# Mutating an antibody Fv against the Z-binding domain of an adenosine deaminase

The target was the Z-binding domain of rat double-stranded RNA-specific adenosine deaminase.

Target sequence: LSISQNPEQKVLNRLEELGEGKATTAYALARELRTPKKDINRILYSLERKGKLHRGVGKPPLWSLVP

Starting Fv, numbered sequentially along each chain: VH: EVQLVESGGGLVQPGGSLRLSCAASGFTFSDYSMNWVRQAPGKGLEWVGEILSKARSLTTHYAESVKGRFTISRDDSKNSLYLQMNSLKTEDTAVYYCARELLKVDGVYPDGEGGGPWGQGTTVTVSS VL: DIVMTQTPLSLSVTPGQPASISCKSSQSLDSGPDPVELNWVLQKPGQSPQRLIYEVSNRVSGVPDRFSGSGSGTDFTLKISRVEAEDVGVYYCMQNDSQITFGQGTKLEIK

The two are predicted to dock like this:
């Protein structure tokens, strides 16, 4: 029950728990984590810039871990 | 046709318990988050809580006013949503609606429609 | 929690005239590049609620085009270009970003 886990790690953990080859949206992560979609998107785009996530081309994009 | 039918409402004394059910049909129930929303007599709509899909670990969230007293569960094999209400208070008197989330949990809109249905509601009266 | 505040809380309109309902959120609903999760719901007398508008401005299938939604940030508006008798009821704004909260409702009546 730790709230000290940083927000980026929470997002990465959830994507890992979804499983390999699975993708999700900022909307779904926001609801699951009770975190505003604006903040989820800030994290997702930051992780993409760090090379950790792949952004799909749809609207809204589907996000997945870089293998 | 997407349908949601609530049941299990009734008259109960303060401190009592009641279990509501919502039977779903016409869509792939397991793909959606589900919600309970209530409406006290003469008042507006109040969100009660949600349960996410199995893919999201059946995560639940509750309004502060019901946290610790109400439990939401679902049975995907029966296309059913449940609300267990314990330690009921007179303030819990309301019509209770189940409602499907607009988007599937994976963020995709349902086939053919951008909106989800609400059930007809079931009435809970908490009175001594 | 994100508080949704509607104005007015009651509205009396002559048939055929326009109506406008305002909804203000306690914090921005901007979602970066993604759609804003702001909805309008109607509860007609004696009926269950029904969604009219999702993502600010998209009409649910079957909703007449006299209903339109607009807004961004914290300020949102539902407009009915020509009110009809069947439009009576209580209108709620509702946000479904990371949680779900409703405005207090606006009762629309016909003069």
């Amino acid at each position: 029950l730790s709230i000290s886990q940083n927000p980026e790690q929470k997002v990465l953990n959830r994507l890992e728990e979804l499983g390999e080859g699975k993708a999700t949206t900022a909307y779904a992560l926001a609801r699951e984590l009770r975190t505003p979609k604006k903040d989820i998107n800030r994290i997702l785009y930051s992780l993409e810039r760090k090379g950790k996530l792949h952004r799909g081309v749809g609207k809204p994009p589907l996000w997945s871990l870089v293998p | 046709e997407v349908q949601l039918v609530e049941s299990g409402g009734g008259l109960v004394q303060p401190g009592g318990s009641l279990r509501l059910s919502c039977a779903a049909s016409g869509f792939t129930f397991s793909d959606y988050s589900m919600n309970w929303v209530r409406q006290a007599p003469g008042k507006g709509l109040e969100w009660v809580g949600e349960i996410l899909s199995k893919a999201r670990s059946l995560t639940t969230h509750y309004a502060e006013s019901v946290k610790g007293r109400f439990t939401i569960s679902r049975d995907d094999s029966k296309n059913s949503l449940y609300l267990q209400m314990n330690s009921l208070k007179t303030e819990d008197t309301a019509v209770y609606y189940c409602a499907r989330e607009l988007l599937k949990v994976d963020g995709v809109y349902p086939d053919g429609e951008g909106g989800g249905p609400w059930g007809q509601g079931t009435t809970v009266t908490v009175s001594s | 929690d994100i508080v949704m505040t509607q104005t007015p809380l009651s509205l009396s309109v002559t048939p055929g005239q326009p109506a406008s309902i305002s909804c203000k959120s306690s914090q921005s609903l901007d979602s970066g590049p993604d759609p804003v999760e702001l909805n309008w719901v109607l509860q007609k007398p004696g009926q269950s609620p029904q969604r009219l508008i999702y993502e600010v401005s998209n009409r649910v299938s079957g909703v007449p085009d006299r209903f339109s939604g607009s807004g961004s940030g914290t300020d949102f508006t539902l407009k009915i270009s020509r009110v009809e008798a069947e439009d009576v009821g209580v209108y709620y704004c509702m946000q479904n970003d990371s949680q779900i909260t409703f405005g207090q409702g606006t009762k629309l009546e016909i003069k």

All structures and outcomes here were predicted computationally, not measured.

## Light-chain Ser31Asp, Asn96Trp and Asp97Glu

Ser31 in CDR-L1 and Asp97 in CDR-L3 both lay against target Lys37, hydrogen-bonding to target Asn41 and the Lys37 backbone, respectively. Asn96 grazed target Tyr27 and Arg31. With all three replaced, predicted binding was far weaker. No reliable pose emerged to show which mutation was responsible.

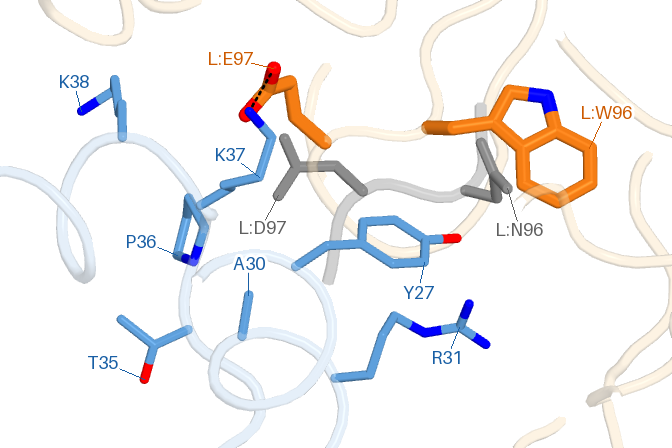
Light-chain Asp97Glu and Asn96Trp, with old side chains gray, new ones orange, and target residues including Tyr27, Arg31 and Lys37 blue. In every panel, a dashed line is a polar contact in that particular model; the text follows the consensus of the predictions, so the two can differ.

## Heavy-chain Glu50Asp and Arg56Leu

In CDR-H2, Glu50 formed a salt bridge with target Arg31, and Arg56 formed another with target Glu32. The mutant was predicted to bind far more weakly and could not be placed with confidence. Shortening one side chain and removing the other's charge may have disrupted both pairs.

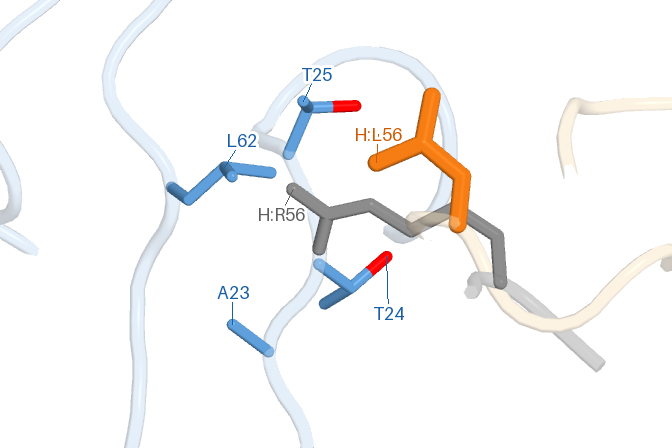
Heavy-chain Arg56Leu near target Thr24, Thr25 and Leu62, with the parent overlaid on the new pose.

## Heavy-chain Leu52Arg and Asp106Asn, light-chain Ser31Leu

Heavy-chain Leu52 rested on target Glu32, and Asp106 skimmed target Thr25 and Leu62. Light-chain Ser31 met target Lys37 and Asn41. Predicted binding became much weaker, and the pose was too uncertain to reveal why.

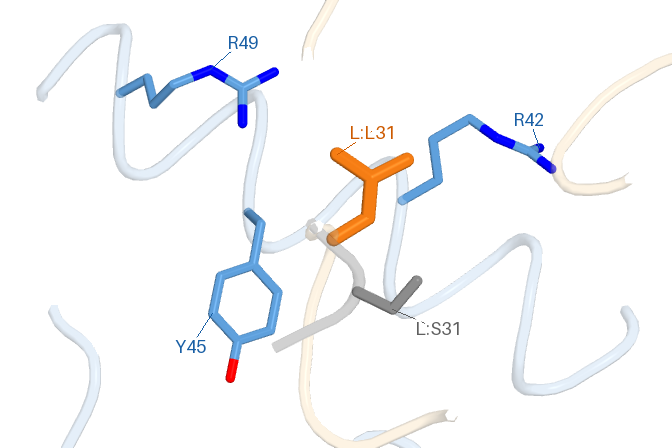
Light-chain Ser31Leu near target Arg42, Tyr45 and Arg49, with the parent overlaid on the new pose.

## Heavy-chain Leu52Lys and Gly107Gln, light-chain Asp30Trp

Leu52 contacted target Glu32, while Gly107 and Asp30 only brushed target Thr25 and Lys38, respectively. The mutations gave far weaker predicted binding and no dependable pose. A positive charge at heavy-chain 52 might be repelled by target Arg31, but neither lysine nor arginine was tested alone.

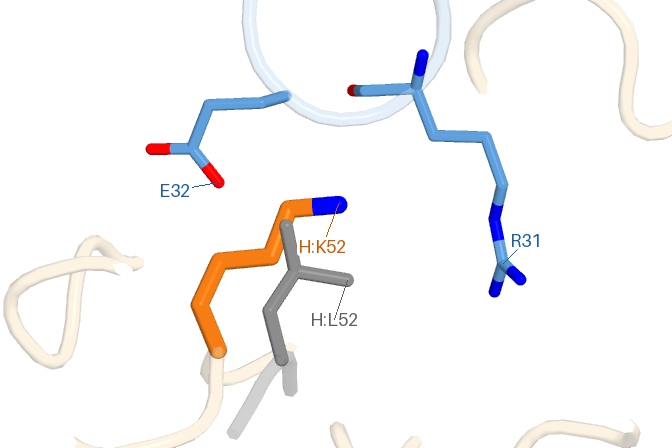
Heavy-chain Leu52Lys beside target Arg31 and Glu32.

## Light-chain Pro33Asp and Ser98Pro

Pro33 in CDR-L1 lay against target Asn41 and Tyr45, and Ser98 in CDR-L3 against target Ala30, Arg34 and Thr35. Predicted binding was weaker than for the parent sequence. Asp33 hydrogen-bonded to Tyr45, and the Pro98 backbone to target Arg31. These bonds perhaps failed to offset the packing lost from Pro33 and between light-chain Ile100 and Arg31.

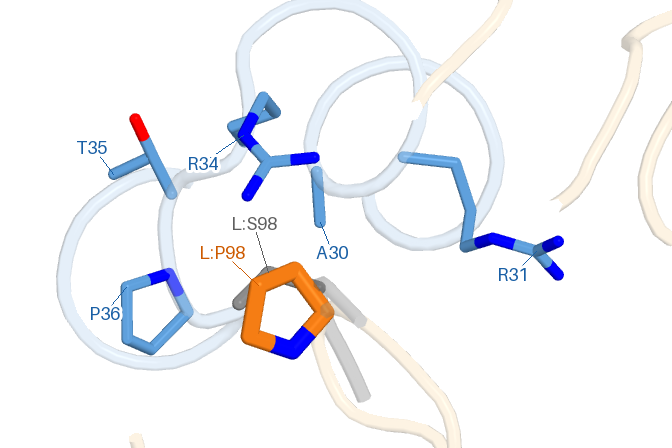
Light-chain Ser98Pro beside target Arg31, Arg34, Thr35 and Pro36.

## Light-chain Ser98Leu

Leucine replaced the small serine beside target Ala30, Arg34 and Thr35. This alone made predicted binding far weaker. Leu98 kept the Arg34 and Thr35 contacts and gained a backbone hydrogen bond to target Arg31, but light-chain Asp97 lost its hold on target Lys37. Accommodating leucine probably disturbed the loop.

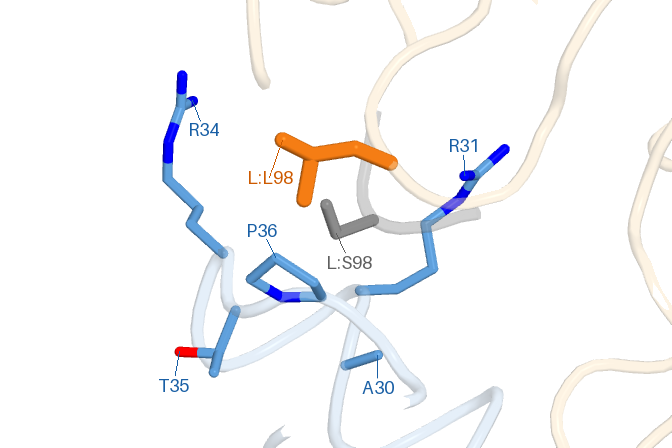
Light-chain Ser98Leu beside target Arg31, Arg34 and Thr35.

## Light-chain Asn96Gln and Ser98Pro

Asn96 scarcely reached target Tyr27 and Arg31, while Ser98 touched target Ala30, Arg34 and Thr35. The pair of mutations weakened predicted binding. The longer Gln96 hydrogen-bonded to Tyr27 and the Pro98 backbone to Arg31, but light-chain Ile100 again lost Arg31. Heavy-chain Lys67 also approached Arg34, possibly adding repulsion.

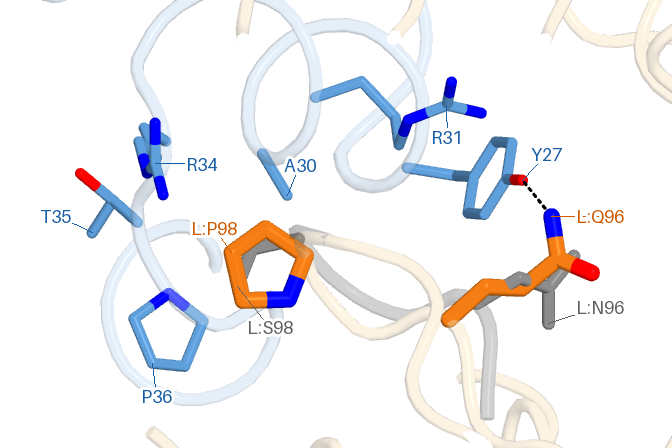
Light-chain Ser98Pro and Asn96Gln near target Tyr27, Arg31 and Arg34.

## Heavy-chain Ser33Trp, Arg56Ser and Asp106Asn

Ser33 in CDR-H1 had no stable contact. Arg56 paired with target Glu32 and contacted target Leu18 and Thr24, but sat near the like charge of target Arg14. Asp106 in CDR-H3 grazed target Thr25 and Leu62. Predicted binding was stronger, and this mutant became the parent sequence.

Trp33 packed against target Tyr27, Ala28 and Arg31, whose ring and aliphatic carbons plausibly suited a broad indole. Ser56 hydrogen-bonded to Glu32, while Arg14 gained hydrogen bonds with heavy-chain Ser57 and the Ala55 backbone. Asn106 stayed peripheral. Added packing and relieved repulsion were likely reasons, although the mutations' contributions could not be separated.

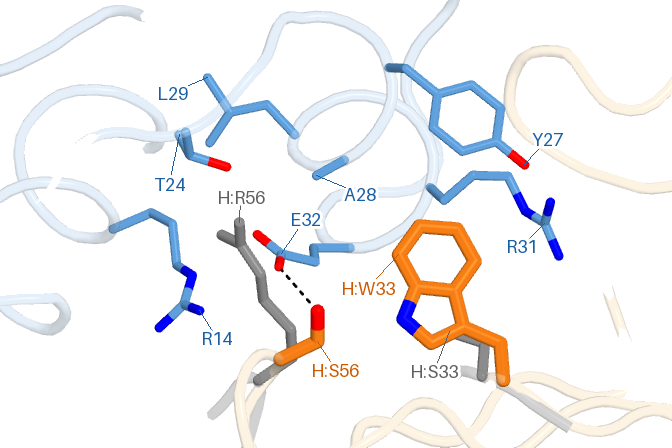
Heavy-chain Arg56Ser and Ser33Trp near target Arg14, Tyr27, Ala28, Arg31 and Glu32.

## Heavy-chain Tyr109Trp, light-chain Asp34His and Asn96Leu

Tyr109 and Asn96 both lightly touched target Tyr27. Asp34 lay against target Lys37 and hydrogen-bonded to target Asn41. Predicted binding was far weaker than for the new parent sequence. Trp109 and Leu96 packed against Tyr27, but His34 turned to target Pro61, and light-chain Ser31 also lost Lys37 and Asn41. Disrupting this polar network probably outweighed the added packing.

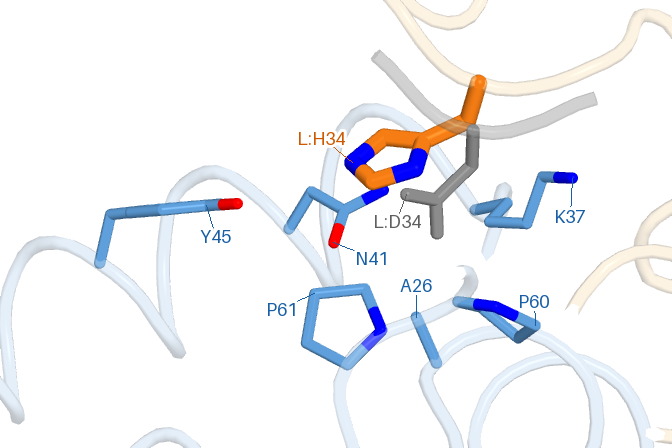
Light-chain Asp34His near target Lys37, Asn41 and Pro61.

## Heavy-chain Glu101His and Lys104Leu, light-chain Pro35Gln

In CDR-H3, Glu101 paired with target Arg31 and hydrogen-bonded to target Tyr27, while Lys104 lay on Tyr27 near target Lys37. The Pro35 backbone bonded to Lys37. The mutant had much weaker predicted binding, and its pose shifted. His101 kept Tyr27, Leu104 met target Thr25, and Gln35 reached target Asn41 and Pro61. Losing the salt bridge and backbone bond may have unseated the antibody.

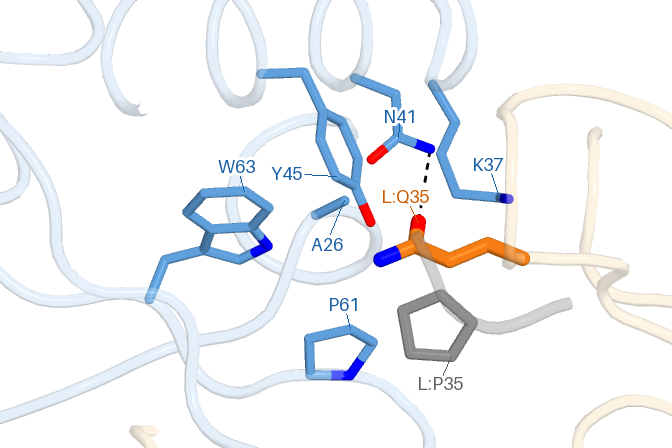
Light-chain Pro35Gln near target Lys37, Asn41 and Pro61, with the parent overlaid on the new pose.

## Heavy-chain Pro110Gln

Pro110 in CDR-H3 made no lasting contact with the target. Replacing it strengthened predicted binding, and the mutation joined the parent sequence. Gln110 made no lasting contact either. Heavy-chain Leu52 gained packing against target Arg31, while heavy-chain Glu101 lost its hydrogen bond to target Tyr27. The contacts did not clearly explain the gain, though removing proline's backbone constraint may have let the loop settle.

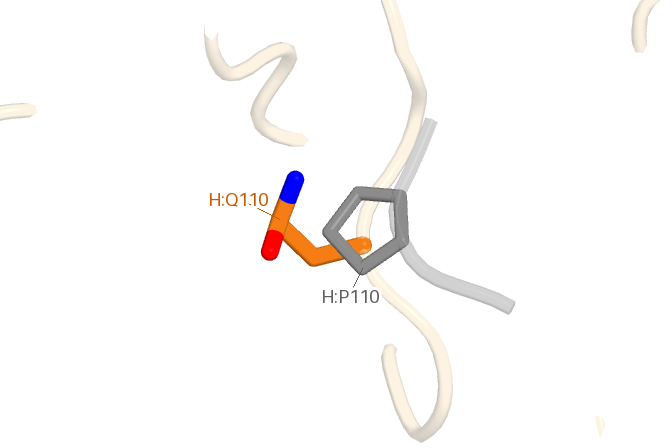
Heavy-chain Pro110Gln, with no target residue close enough to draw.

## Heavy-chain Trp33Met and Tyr109Leu, light-chain Pro33Phe

Trp33 covered target Tyr27, Ala28 and Arg31. Tyr109 grazed Tyr27, and light-chain Pro33 now only brushed target Tyr45. Predicted binding was far weaker. Met33 reached the same residues as tryptophan, Phe33 packed against Tyr45, and Leu109 had no stable contact. Hydrogen bonds to target Arg14 and Arg34 disappeared. Flexible methionine may have supported the interface less well than a rigid indole, but it was not tested alone.

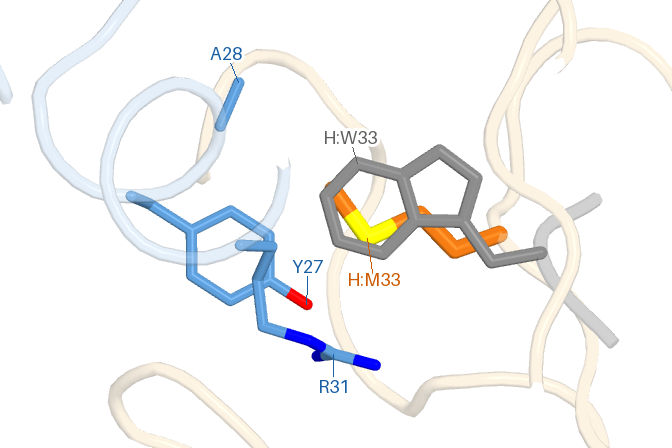
Heavy-chain Trp33Met beside target Tyr27, Ala28 and Arg31.

## Light-chain Ser98Pro

Ser98 now rested against target Arg34, Thr35 and Pro36. Proline by itself gave weaker predicted binding. It retained those contacts and added a backbone hydrogen bond to target Arg31, but heavy-chain Trp47, Ser57 and His61 lost contacts with target Arg34, Arg14 and Glu32, respectively. The local gain seemed to come at the heavy chain's expense.

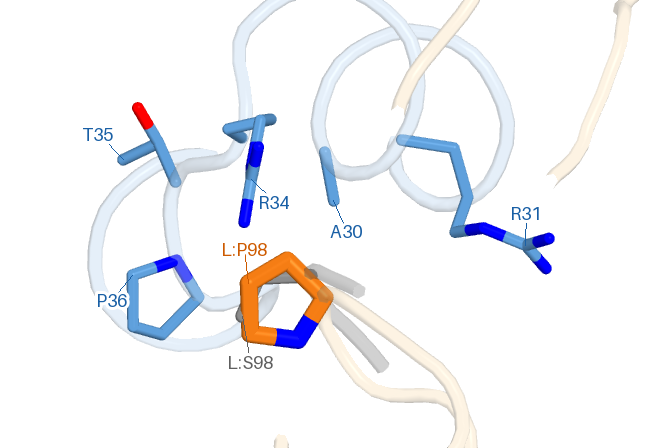
Light-chain Ser98Pro near target Arg31, Arg34, Thr35 and Pro36.

## Light-chain Ser98Tyr

Tyrosine replaced the same serine beside target Arg34, Thr35 and Pro36. Predicted binding was about unchanged, and the parent sequence was retained. Tyr98 added contact with target Ala30, perhaps offset by lost heavy-chain hydrogen bonds to target Arg14 and Arg34. Size alone therefore seemed not to govern this position. Unlike leucine and proline, tyrosine formed no backbone bond to target Arg31, so that bond may have marked a less favorable loop placement.

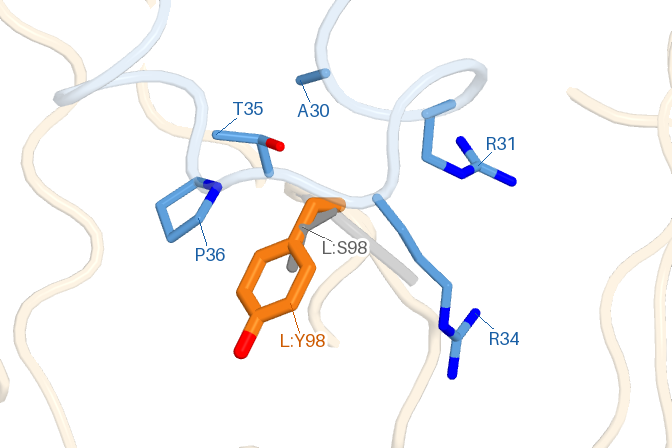
Light-chain Ser98Tyr beside target Ala30, Arg34, Thr35 and Pro36.

## Heavy-chain Leu58Tyr, light-chain Asn58Lys and Val60Ile

None of these CDR-H2 and CDR-L2 residues consistently touched the target. Predicted binding stayed about level, and the mutant was not carried forward. The replacements also stayed off the interface, which probably explained their lack of effect.

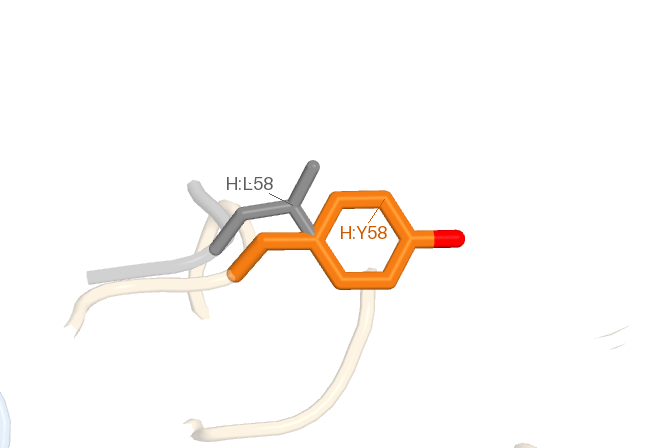
Heavy-chain Leu58Tyr, with no target residue near enough to show.

## Heavy-chain Trp33Glu and Ser56Arg, light-chain Ser98Pro

Trp33 covered target Tyr27, Ala28 and Arg31, Ser56 bonded to target Glu32, and Ser98 touched target Arg34 through Pro36. Together the mutations greatly weakened predicted binding. Glu33 and Arg56 formed salt bridges with Arg31 and Glu32, and Pro98 bonded to Arg31 as before. However, the indole packing vanished, and target Arg14 exchanged its hydrogen bonds for a nearby positive charge. The new salt bridges apparently could not compensate.

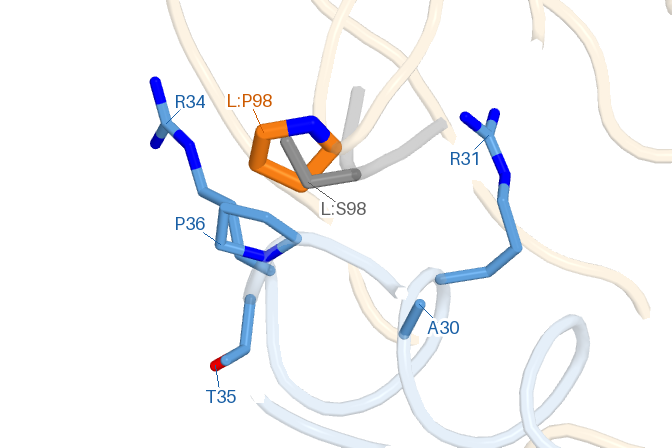
Light-chain Ser98Pro alongside target Arg31, Arg34, Thr35 and Pro36.

## Heavy-chain Glu50Trp, light-chain Gln99Glu

Glu50 paired with target Arg31, and Gln99 in CDR-L3 leaned on target Arg34. The mutant was predicted to bind more weakly. Trp50 packed against Arg31 but could not balance its charge, and Glu99 made no stable contact. The lost salt bridge was a plausible cause, though not an isolated one.

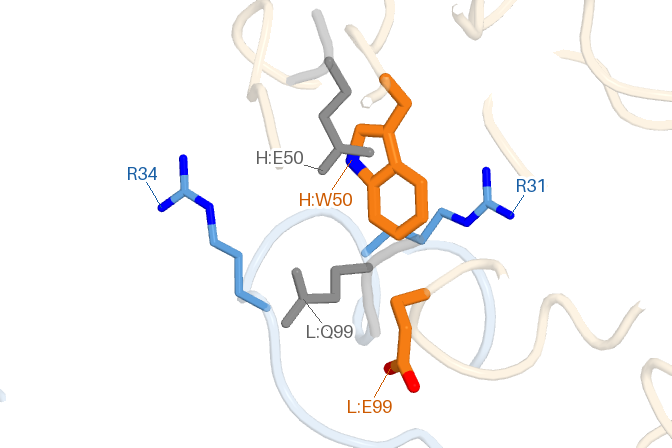
Heavy-chain Glu50Trp and light-chain Gln99Glu near target Arg31 and Arg34.

## Heavy-chain Thr59His

Thr59 in CDR-H2 just reached target Glu32. With histidine there, predicted binding was weaker. His59 packed against Glu32, but heavy-chain Trp47 and Tyr62 lost contacts with target Arg34, as did heavy-chain Lys104 with target Tyr27. The larger ring may have displaced the surrounding interface.

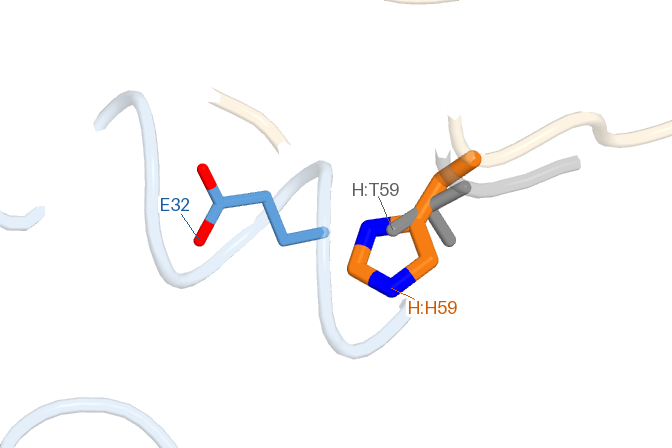
Heavy-chain Thr59His beside target Glu32.

## Heavy-chain Leu58Tyr and Gly112Pro

Neither Leu58 in CDR-H2 nor Gly112 in CDR-H3 had a persistent target contact. Predicted binding was slightly stronger, and both mutations were kept. The new residues also stayed off the target, and light-chain Gln99 lost target Arg34, so the contacts did not explain the gain. Proline may have stiffened CDR-H3 in a useful shape.

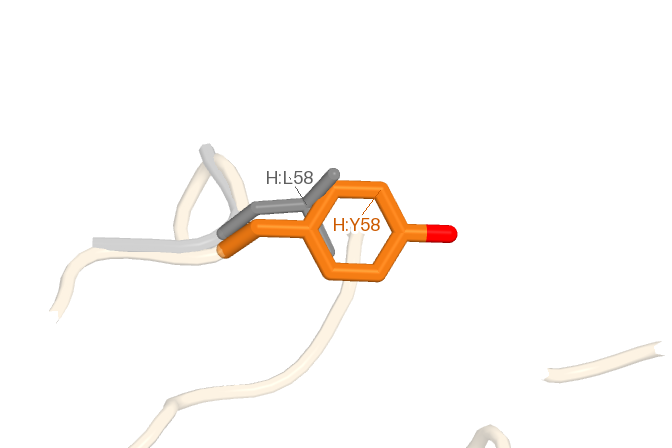
Heavy-chain Leu58Tyr, with no target residue within drawing range.

## The final design and what the predictions favored

The best design carried heavy-chain Ser33Trp, Arg56Ser, Leu58Tyr, Asp106Asn, Pro110Gln and Gly112Pro, with the light chain unchanged. Its interface was confidently modelled, and its predicted binding was far stronger than that of the starting Fv.

Final sequence: VH: EVQLVESGGGLVQPGGSLRLSCAASGFTFSDYWMNWVRQAPGKGLEWVGEILSKASSYTTHYAESVKGRFTISRDDSKNSLYLQMNSLKTEDTAVYYCARELLKVNGVYQDPEGGGPWGQGTTVTVSS VL: DIVMTQTPLSLSVTPGQPASISCKSSQSLDSGPDPVELNWVLQKPGQSPQRLIYEVSNRVSGVPDRFSGSGSGTDFTLKISRVEAEDVGVYYCMQNDSQITFGQGTKLEIK

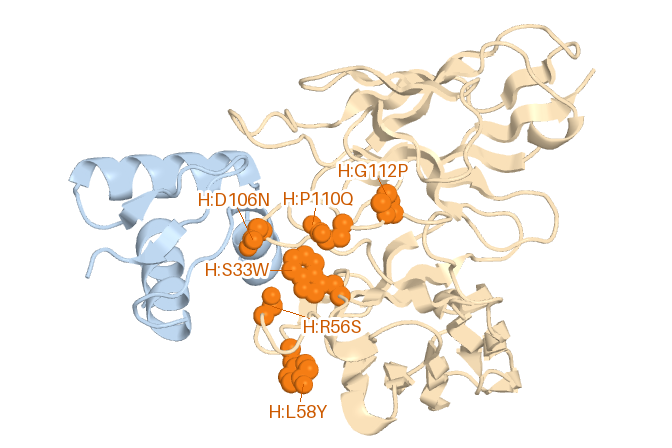
The final complex, with the target pale blue, the binder pale orange and side chains that differ from the start as orange spheres.

The predictions favored surrounding target Arg31 with both charge and packing: glutamates at heavy-chain 50 and 101, leucine at 52, and a broad aromatic at 33 that also covered target Tyr27 and Ala28. Near target Arg14 and Glu32, they favored small, neutral hydrogen-bonding residues at heavy-chain 56 and 57. Framework residues held target Arg34, namely heavy-chain Trp47, His61 and Tyr62 and light-chain Asp1.

Around target Lys37 and Asn41, the predictions favored keeping light-chain Ser31 and Pro35 together with the acidic Asp34, Glu37 and Asp97. Light-chain 98 accepted serine or tyrosine.

The clearest choices to avoid were leucine or proline at light-chain 98 and histidine at heavy-chain 59. Combined mutants also argued against positive charge at heavy-chain 52 or 56, and against replacing the acids facing target Arg31 and Lys37. A new local contact often failed to strengthen predicted binding when established ones were lost, whereas a CDR-H3 mutation could strengthen it without touching the target.